Nanobody design against a Tenacibaculum piscium Roadblock/LAMTOR2 domain protein

A phenylalanine near the N terminus marked the site on this target, a Roadblock/LAMTOR2 domain-containing protein from Tenacibaculum piscium. Its ring lay on a helical surface bordered by charged side chains. All structures and all gains or losses in binding described here came from computation, and none was checked by experiment.

Target sequence: MSDFLTLFTKEIKNNLPGYIAFSIINFETEEIITSHSSRSDFDVSVGLASSLQVAKSNRKALTASGITSDINEVLITLDTKLEIMDFSENEEFMCYLAVDSSLANLGMTRSLFNKYKKDIVRELN

Starting nanobody, 114 residues: QVQLVETGGGLVQPGGSLRLSCTASGFTSDHHAMTWYRQAPGKQRELVAVIFLHTNNENYTDSVRGRFTISRDNTKNMVYLQMNSLKPEDTAVYYCNVGSGKSWGQGTQVTVSS

Computed backbone of the complex, before any changes:
Amino acid sequence: MSDFLTLFTKEIKNNLPGYIAFSIINFETEEIITSHSSRSDFDVSVGLASSLQVAKSNRKALTASGITSDINEVLITLDTKLEIMDFSENEEFMCYLAVDSSLANLGMTRSLFNKYKKDIVRELN
Amino acid sequence: QVQLVETGGGLVQPGGSLRLSCTASGFTSDHHAMTWYRQAPGKQRELVAVIFLHTNNENYTDSVRGRFTISRDNTKNMVYLQMNSLKPEDTAVYYCNVGSGKSWGQGTQVTVSS
Repeated sequence: MSDFLTLFTKEIKNNLPGYIAFSIINFETEEIITSHSSRSDFDVSVGLASSLQVAKSNRKALTASGITSDINEVLITLDTKLEIMDFSENEEFMCYLAVDSSLANLGMTRSLFNKYKKDIVRELN
Repeated sequence: QVQLVETGGGLVQPGGSLRLSCTASGFTSDHHAMTWYRQAPGKQRELVAVIFLHTNNENYTDSVRGRFTISRDNTKNMVYLQMNSLKPEDTAVYYCNVGSGKSWGQGTQVTVSS
């Protein structure tokens, strides 16, 4: 997945205030396509795994209820951290972002991350 | 579908300069980056430079940092690569693309020969 995705991840890091971690997962297979953290004290795999479980459980409940709508976004707000999971069309990819809530504006972060999600999906297709 | 035409290659002495141009057709506002790659004989195609269209931020592979400059015409679907202080190891076919690249033009040959 090459030098370009590496440089693109650095671009994301440089333009999201409070950046902590970023990951892309194939939602069906749970294959991690890329993962990066700016902090050695943050275990991206733990945050990603719990967020994936939240999304998978929600998808299961929607399917059991006969609802075919795609999940668009899941937000988890913690005392010091925002976790955002944005989904690509048809829930093909889950794009995970963690930012320091003391340094990040939620509205701006969501807007920028949604643009980056669209860019990422374009690269992966 | 994006179509790419590279121009500006040629033969130059070490220490010389060249400016490559890329015309992209079928490019839309949805595209987020324009890139330059190069491929030397017997080697894999490698990323050289990127310009991110949402921010105009530039980035480069280490071997060209400080010598090459990527730029674009803000009003056009054109991208440029200014190559200064050229070295024999810069000899390659240069290709432009969008993002990581899905299809490729013919490229433009740059030859740096002492």

Residues were numbered sequentially along each chain, without an antibody numbering scheme. At the start, the target's Phe4 was surrounded by the binder's His32, Ala33, Thr35, Leu47, Val50, Phe52 and Ser100. The binder's CDR2 hydrogen-bonded to target Glu11 and Asp119, while CDR3 reached target Glu123 and Asn125. Each round introduced one or two binder mutations into the current lead and was compared against it.

Round 1. The mutations were p.His32Tyr in CDR1 and p.Gly99Pro in CDR3. His32 had packed against target Phe4, Phe8, Asp119 and Glu123, hydrogen-bonding to the last, while Gly99 only grazed Phe4 and Glu123. Predicted affinity was lower, and the starting design remained the lead. No reliable pose emerged. Proline may have constrained CDR3, or tyrosine may have fitted poorly, but the two effects could not be separated.

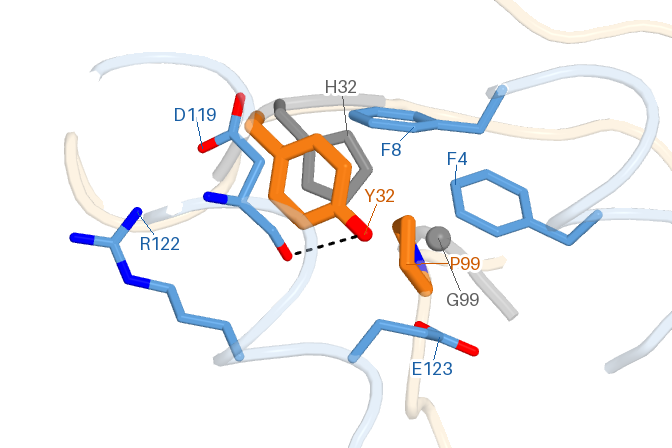
The p.His32Tyr and p.Gly99Pro mutations near target Phe4, Asp119 and Glu123, with old side chains gray, new ones orange and target residues blue. In every panel, a dashed line is a polar contact in that particular model; some don't hold up in repeat predictions, and the text doesn't count them.

Round 2. In CDR3, p.Ser100Tyr replaced a serine that touched target Phe4 and bonded to Glu123 through both backbone and side chain. The variant had much lower predicted affinity and was dropped. It could not be placed with confidence, perhaps because a phenol ring needed more room than the serine had occupied.

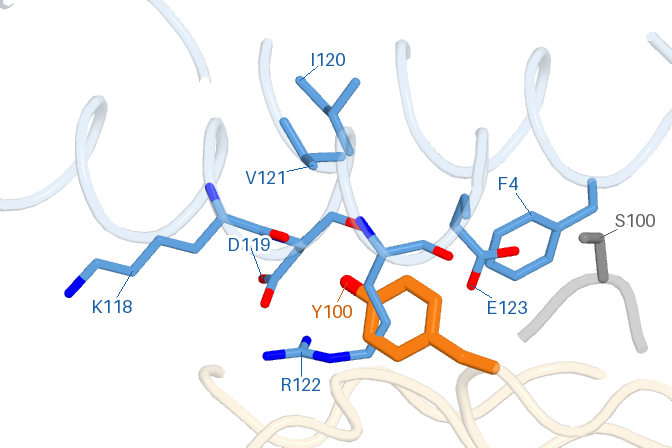
The p.Ser100Tyr variant overlaid on the earlier pose, with target Phe4, Arg122 and Glu123.

Round 3. Two CDR2 neighbors changed, p.Leu53Ser and p.His54Gly. Leu53 had made no consistent target contact, and His54 had hydrogen-bonded to target Asp119. Predicted affinity was higher, so this became the current lead. Ser53 bonded to Asp119 through its backbone and hydroxyl, and the binder's Ala33 added a backbone bond to the same residue. Gly54 merely brushed target Lys115, and binder His32 shifted toward target Arg122. Together, the smaller residues probably let the loops settle around the Asp119 carboxylate.

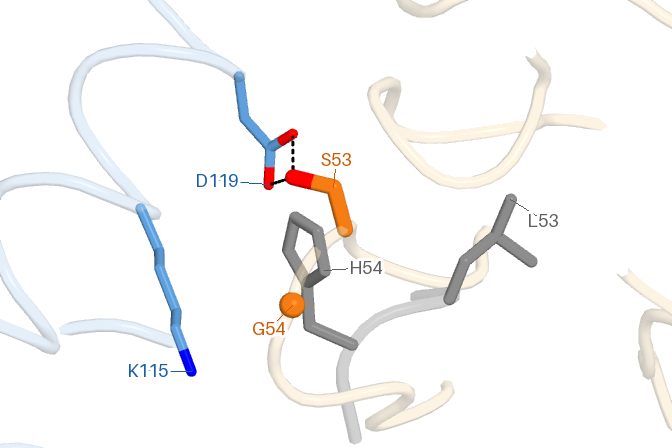
The p.Leu53Ser and p.His54Gly mutations beside target Lys115 and Asp119.

Round 4. This round paired p.Val50Lys with p.Asn59Ser, both in CDR2. Val50 had rested on target Phe4 and Leu7, and Asn59 on Leu7. The pair left predicted affinity far lower and was discarded. With no dependable pose, the cause was uncertain, though burying a lysine charge against two hydrophobic side chains would usually be costly.

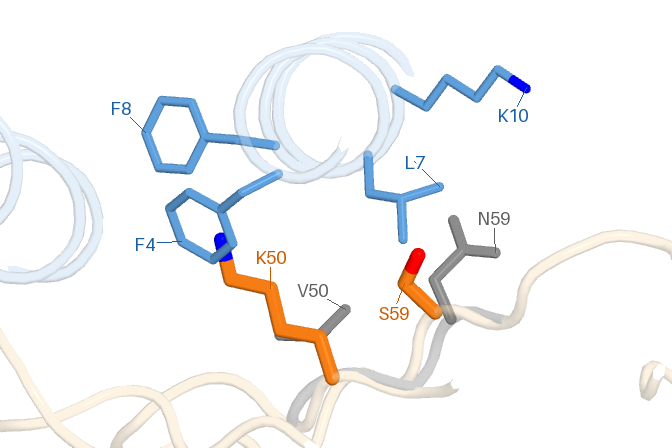
The p.Val50Lys and p.Asn59Ser variant overlaid on the earlier pose, with target Phe4, Leu7 and Lys10.

Round 5. The mutation p.Gly54Asp added an acidic side chain where CDR2 had only skimmed target Lys115. Predicted affinity was much lower, and the lead stood. The complex could not be modelled reliably. Although the lysine offered an opposite charge, aspartate may have crowded the loop or been repelled by the target's nearby Asp119.

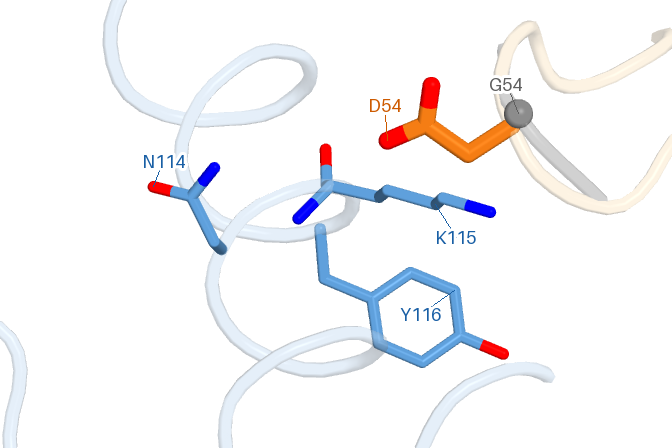
The p.Gly54Asp variant overlaid on the earlier pose, with target Asn114, Lys115 and Tyr116.

Round 6. Here p.His32Tyr was combined with p.Asn57Thr in CDR2. His32 by now lay against target Arg122, while Asn57 packed on Glu11 and bonded to both Glu11 and Asn15. Higher predicted affinity made this variant the current lead. Tyr32 stayed against Arg122, a partner that suits an aromatic ring, and Thr57 kept the Glu11 bond. The backbones of binder His31 and Gly54 gained bonds to target Arg122 and Asp119, respectively. Neither mutation could be credited alone, but the tyrosine's tolerance here suggested that round 1 reflected the proline or the earlier loop arrangement.

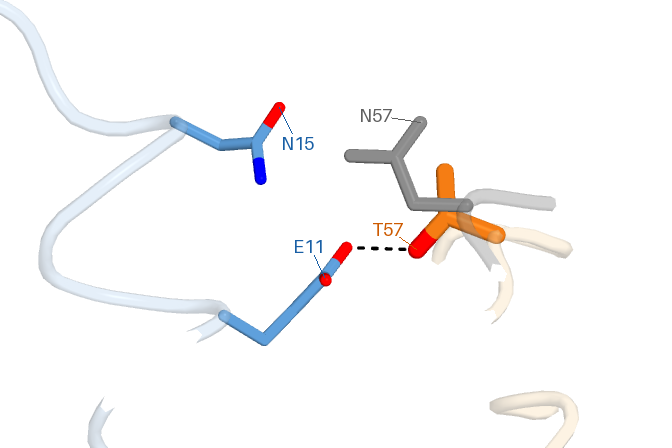
The p.Asn57Thr mutation next to target Glu11 and Asn15.

Round 7. The next pair was p.Phe52Tyr in CDR2 and p.Gly99Ala in CDR3. Phe52 had nestled among target Phe4, Phe8, Glu11 and Asp119, whereas Gly99 made only glancing contact with Phe4 and Glu123. Predicted affinity came out far lower, and neither was kept. No trustworthy pose was obtained. The added hydroxyl may have lacked space in that enclosed spot, or CDR3 may have needed its glycine.

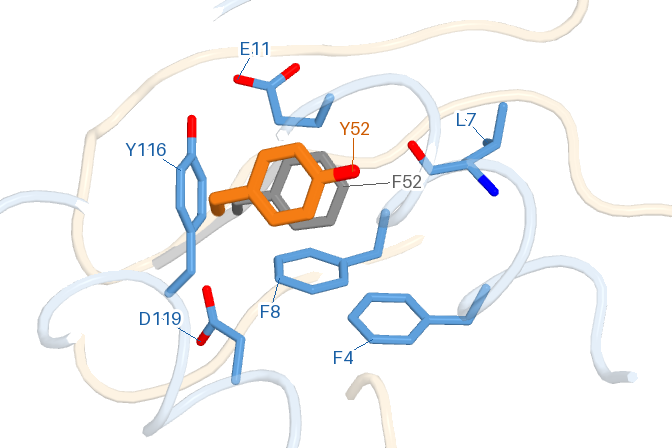
The p.Phe52Tyr mutation among target Phe4, Phe8, Glu11 and Asp119.

Round 8. With p.Ser100Gly, CDR3 lost the side chain of a residue that bonded to target Glu123 through both hydroxyl and backbone. The change gave higher predicted affinity and was carried forward. Gly100 retained the backbone bond, and binder Phe52 gained contact with target Tyr116, although Gly54 lost its bond to Asp119. The hydroxyl was evidently dispensable, and a smaller, more flexible residue may have let the binder seat more closely.

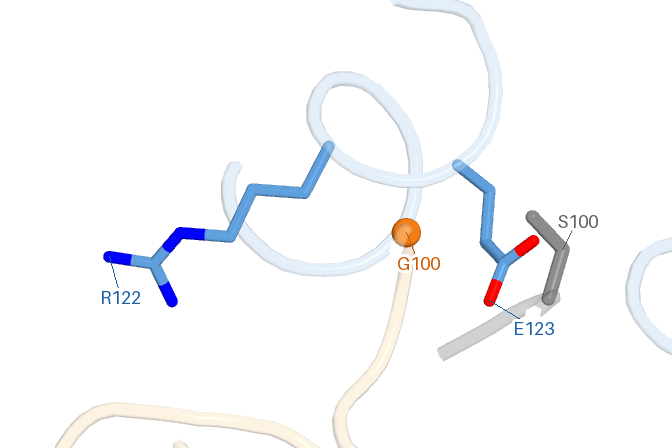
The p.Ser100Gly mutation by target Arg122 and Glu123, with the earlier binder overlaid on the new pose.

Round 9. The mutations p.Thr57Ser and p.Gly99Ile altered a threonine bonded to target Glu11 and a glycine at the fringe of Arg122 and Glu123. Predicted affinity was lower, leaving the lead unchanged. Ser57 preserved the bond, and Ile99 packed against target Phe4, Asp119, Arg122 and Glu123, with a backbone bond to Arg122. However, binder Ala33 and Thr35 came away from Phe4, and His31 lost its Arg122 bond. The isoleucine may have gained its contacts by displacing CDR1.

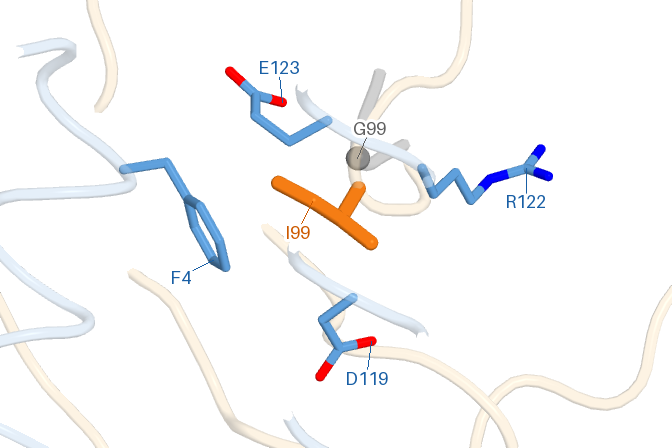
The p.Gly99Ile mutation near target Phe4, Asp119, Arg122 and Glu123.

Round 10. In CDR2, p.Thr57His was made alongside p.Glu58Pro. Thr57 had hydrogen-bonded to target Glu11, which Glu58 scarcely reached. This variant had higher predicted affinity and took over as the current lead. His57 kept the bond and laid its ring against Glu11 and Asn15, while Pro58 made no lasting contact. Binder Phe52 and Asn59 gained packing on target Leu7, and Ser53 bonded to the Lys115 backbone. Better packing, a stiffer backbone and removal of an acid near Glu11 could all have contributed.

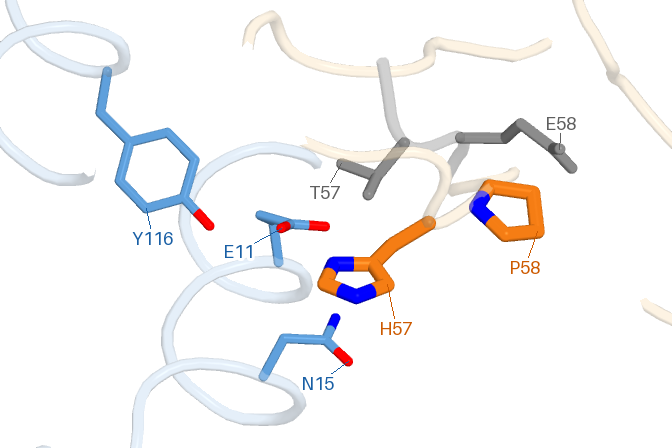
The p.Thr57His and p.Glu58Pro mutations with target Glu11, Asn15 and Tyr116.

Round 11. The mutation p.Gly100Tyr put an aromatic ring on the CDR3 residue whose backbone bonded to target Glu123. Much lower predicted affinity followed, and the glycine stayed. Tyr100 leaned on target Arg122 but gave up the Glu123 bond, and binder His57 lost its packing on Glu11 and Asn15. Together with rounds 2 and 8, this suggested that bulk here disturbed the fit.

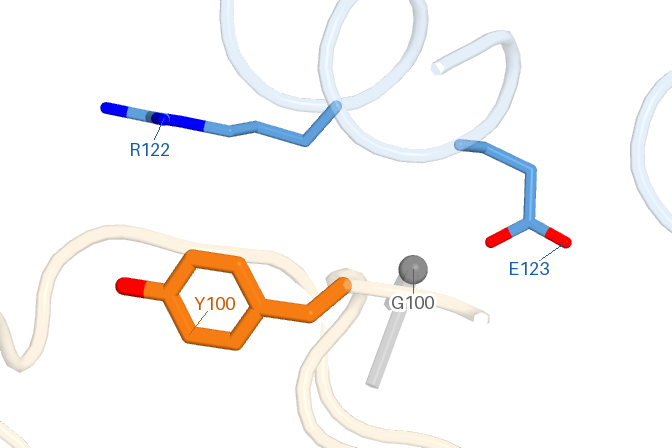
The p.Gly100Tyr mutation beside target Arg122 and Glu123.

Round 12. In CDR2, p.Asn59Phe replaced an asparagine that packed on target Leu7 and Glu11 and bonded to both the backbone and side chain of Glu11. Predicted affinity was far lower, so the mutation was set aside. No convincing pose was found. Phenylalanine might have suited Leu7, but its ring could not replace the amide's hydrogen bonds and may have been too large.

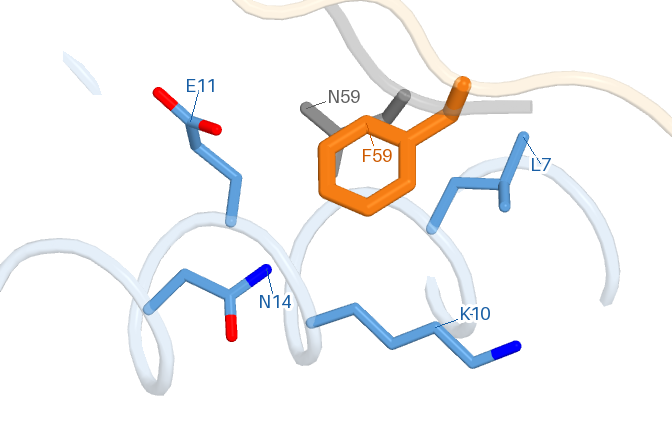
The p.Asn59Phe mutation with target Leu7, Lys10 and Glu11.

Round 13. The mutation p.Thr55Phe enlarged a CDR2 residue in light contact with target Glu11, Leu112 and Tyr116. The lead was retained, as the variant's predicted affinity was much lower. Phe55 packed on target Asn15 and Leu112, but binder His57 traded its Glu11 bond for one to Asn15. Binder Ser53 also lost its bond to the Lys115 backbone, and Phe52 left Asp119. The ring seemed to have pushed CDR2 out of position.

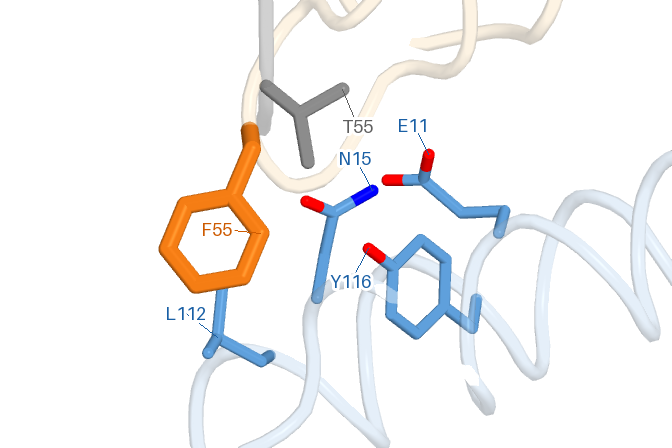
The p.Thr55Phe mutation near target Glu11, Asn15, Leu112 and Tyr116.

Round 14. This round combined p.Thr35Val in CDR1 with p.Phe52Ile. Thr35 had touched target Phe4, and Phe52 by then contacted Phe4, Leu7, Phe8, Glu11, Tyr116 and Asp119. Predicted affinity was far lower, and both were dropped. The pose was too uncertain to interpret. Since valine resembles threonine in shape, loss of the broad aromatic ring was the likelier cause, though it was not tested alone.

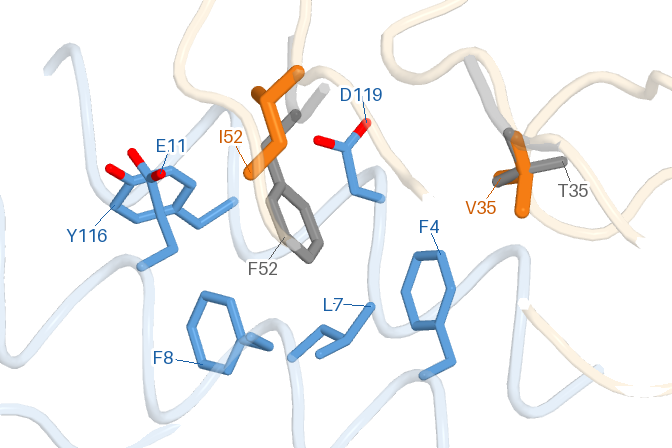
The p.Thr35Val and p.Phe52Ile variant overlaid on the earlier pose, with target Phe4, Leu7, Phe8 and Tyr116.

Round 15. With p.Gly54Thr, a branched side chain replaced the glycine that lightly touched target Lys115. The result was much lower predicted affinity and no change of lead. Thr54 packed against target Leu112, Lys115 and Tyr116, but binder Phe52 lost Tyr116, and Ser53 and Asn59 lost their bonds to the target backbone. As aspartate had also fared poorly, this turn probably depended on glycine's small size or flexibility.

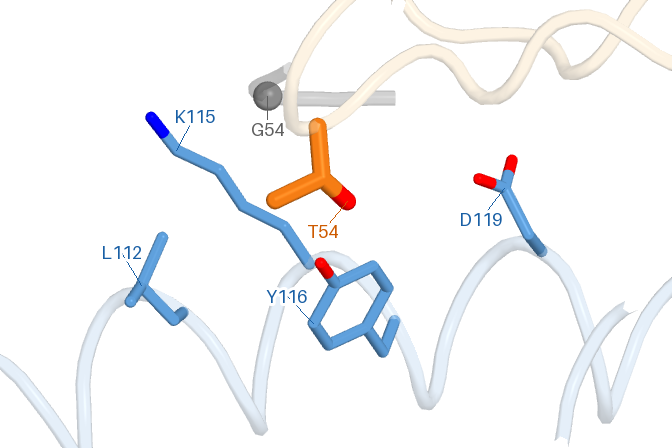
The p.Gly54Thr mutation among target Leu112, Lys115, Tyr116 and Asp119.

Round 16. Two leucines were introduced, p.Ala33Leu and p.Ser53Leu. Ala33 had packed on target Phe4 and Asp119, with a backbone bond to Asp119, and Ser53 had bonded to Asp119 and the Lys115 backbone. Predicted affinity was far lower, and the pair was not kept. Leu33 retained the packing without the bond, Leu53 kept only its backbone bond to Asp119, and binder Thr35 left Phe4. The added bulk and missing hydroxyl probably left the carboxylate poorly satisfied.

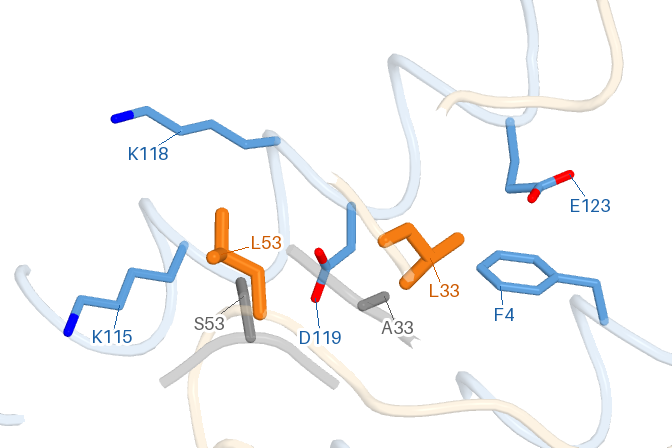
The p.Ala33Leu and p.Ser53Leu mutations with target Phe4, Lys115 and Asp119.

Round 17. The mutations p.Ser53Ala and p.Asn59Ser changed the serine bonded to target Lys115 and Asp119 and the asparagine bonded to Glu11. This variant had much lower predicted affinity and was discarded. Ala53 only brushed Lys115, Ser59 kept just the Leu7 packing, and a salt bridge from binder Asp62 to target Lys10 disappeared. Losing hydrogen bonds on both target helices likely explained the result, though each mutation's share was unknown.

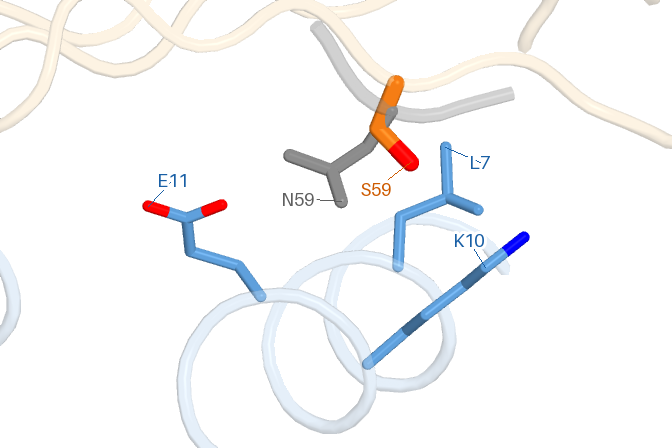
The p.Asn59Ser mutation near target Leu7, Lys10 and Glu11.

The best design overall was the lead from round 10, with a confidently modelled interface and far higher predicted affinity than the start. It carried p.His32Tyr, p.Leu53Ser, p.His54Gly, p.Asn57His, p.Glu58Pro and p.Ser100Gly.

Final sequence: QVQLVETGGGLVQPGGSLRLSCTASGFTSDHYAMTWYRQAPGKQRELVAVIFSGTNHPNYTDSVRGRFTISRDNTKNMVYLQMNSLKPEDTAVYYCNVGGGKSWGQGTQVTVSS

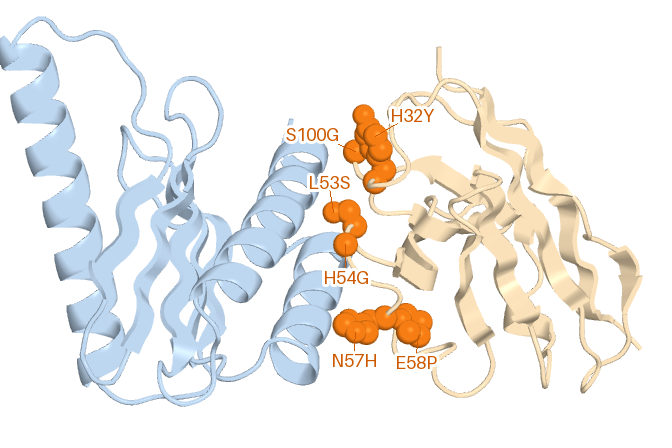
The final complex, with the target pale blue, the binder pale orange and side chains that differ from the start as orange spheres.

The predictions favored a close, uncharged cover over the target's Phe4, Leu7 and Phe8, supplied by the binder's Phe52 with Ala33, Thr35, Leu47 and Val50. Around that core they favored hydrogen-bonding partners for the target's acids: Ser53 and the Ala33 backbone for Asp119, His57 and Asn59 for Glu11, and the Gly100 backbone for Glu123. At the edges, binder Tyr32 lay on target Arg122, Asp62 paired with Lys10, and Lys102 bonded to the Asn125 backbone.

They also favored glycine at binder positions 54 and 100, and disfavored a large ring at 55 or 59. Replacing Gly99 or Phe52, placing a charge at 50 and removing the Ser53 hydroxyl all accompanied lower predicted affinity, though only in paired mutations. Above all, the predictions argued against added bulk that won local contacts at the expense of existing hydrogen bonds and the packing on Phe4.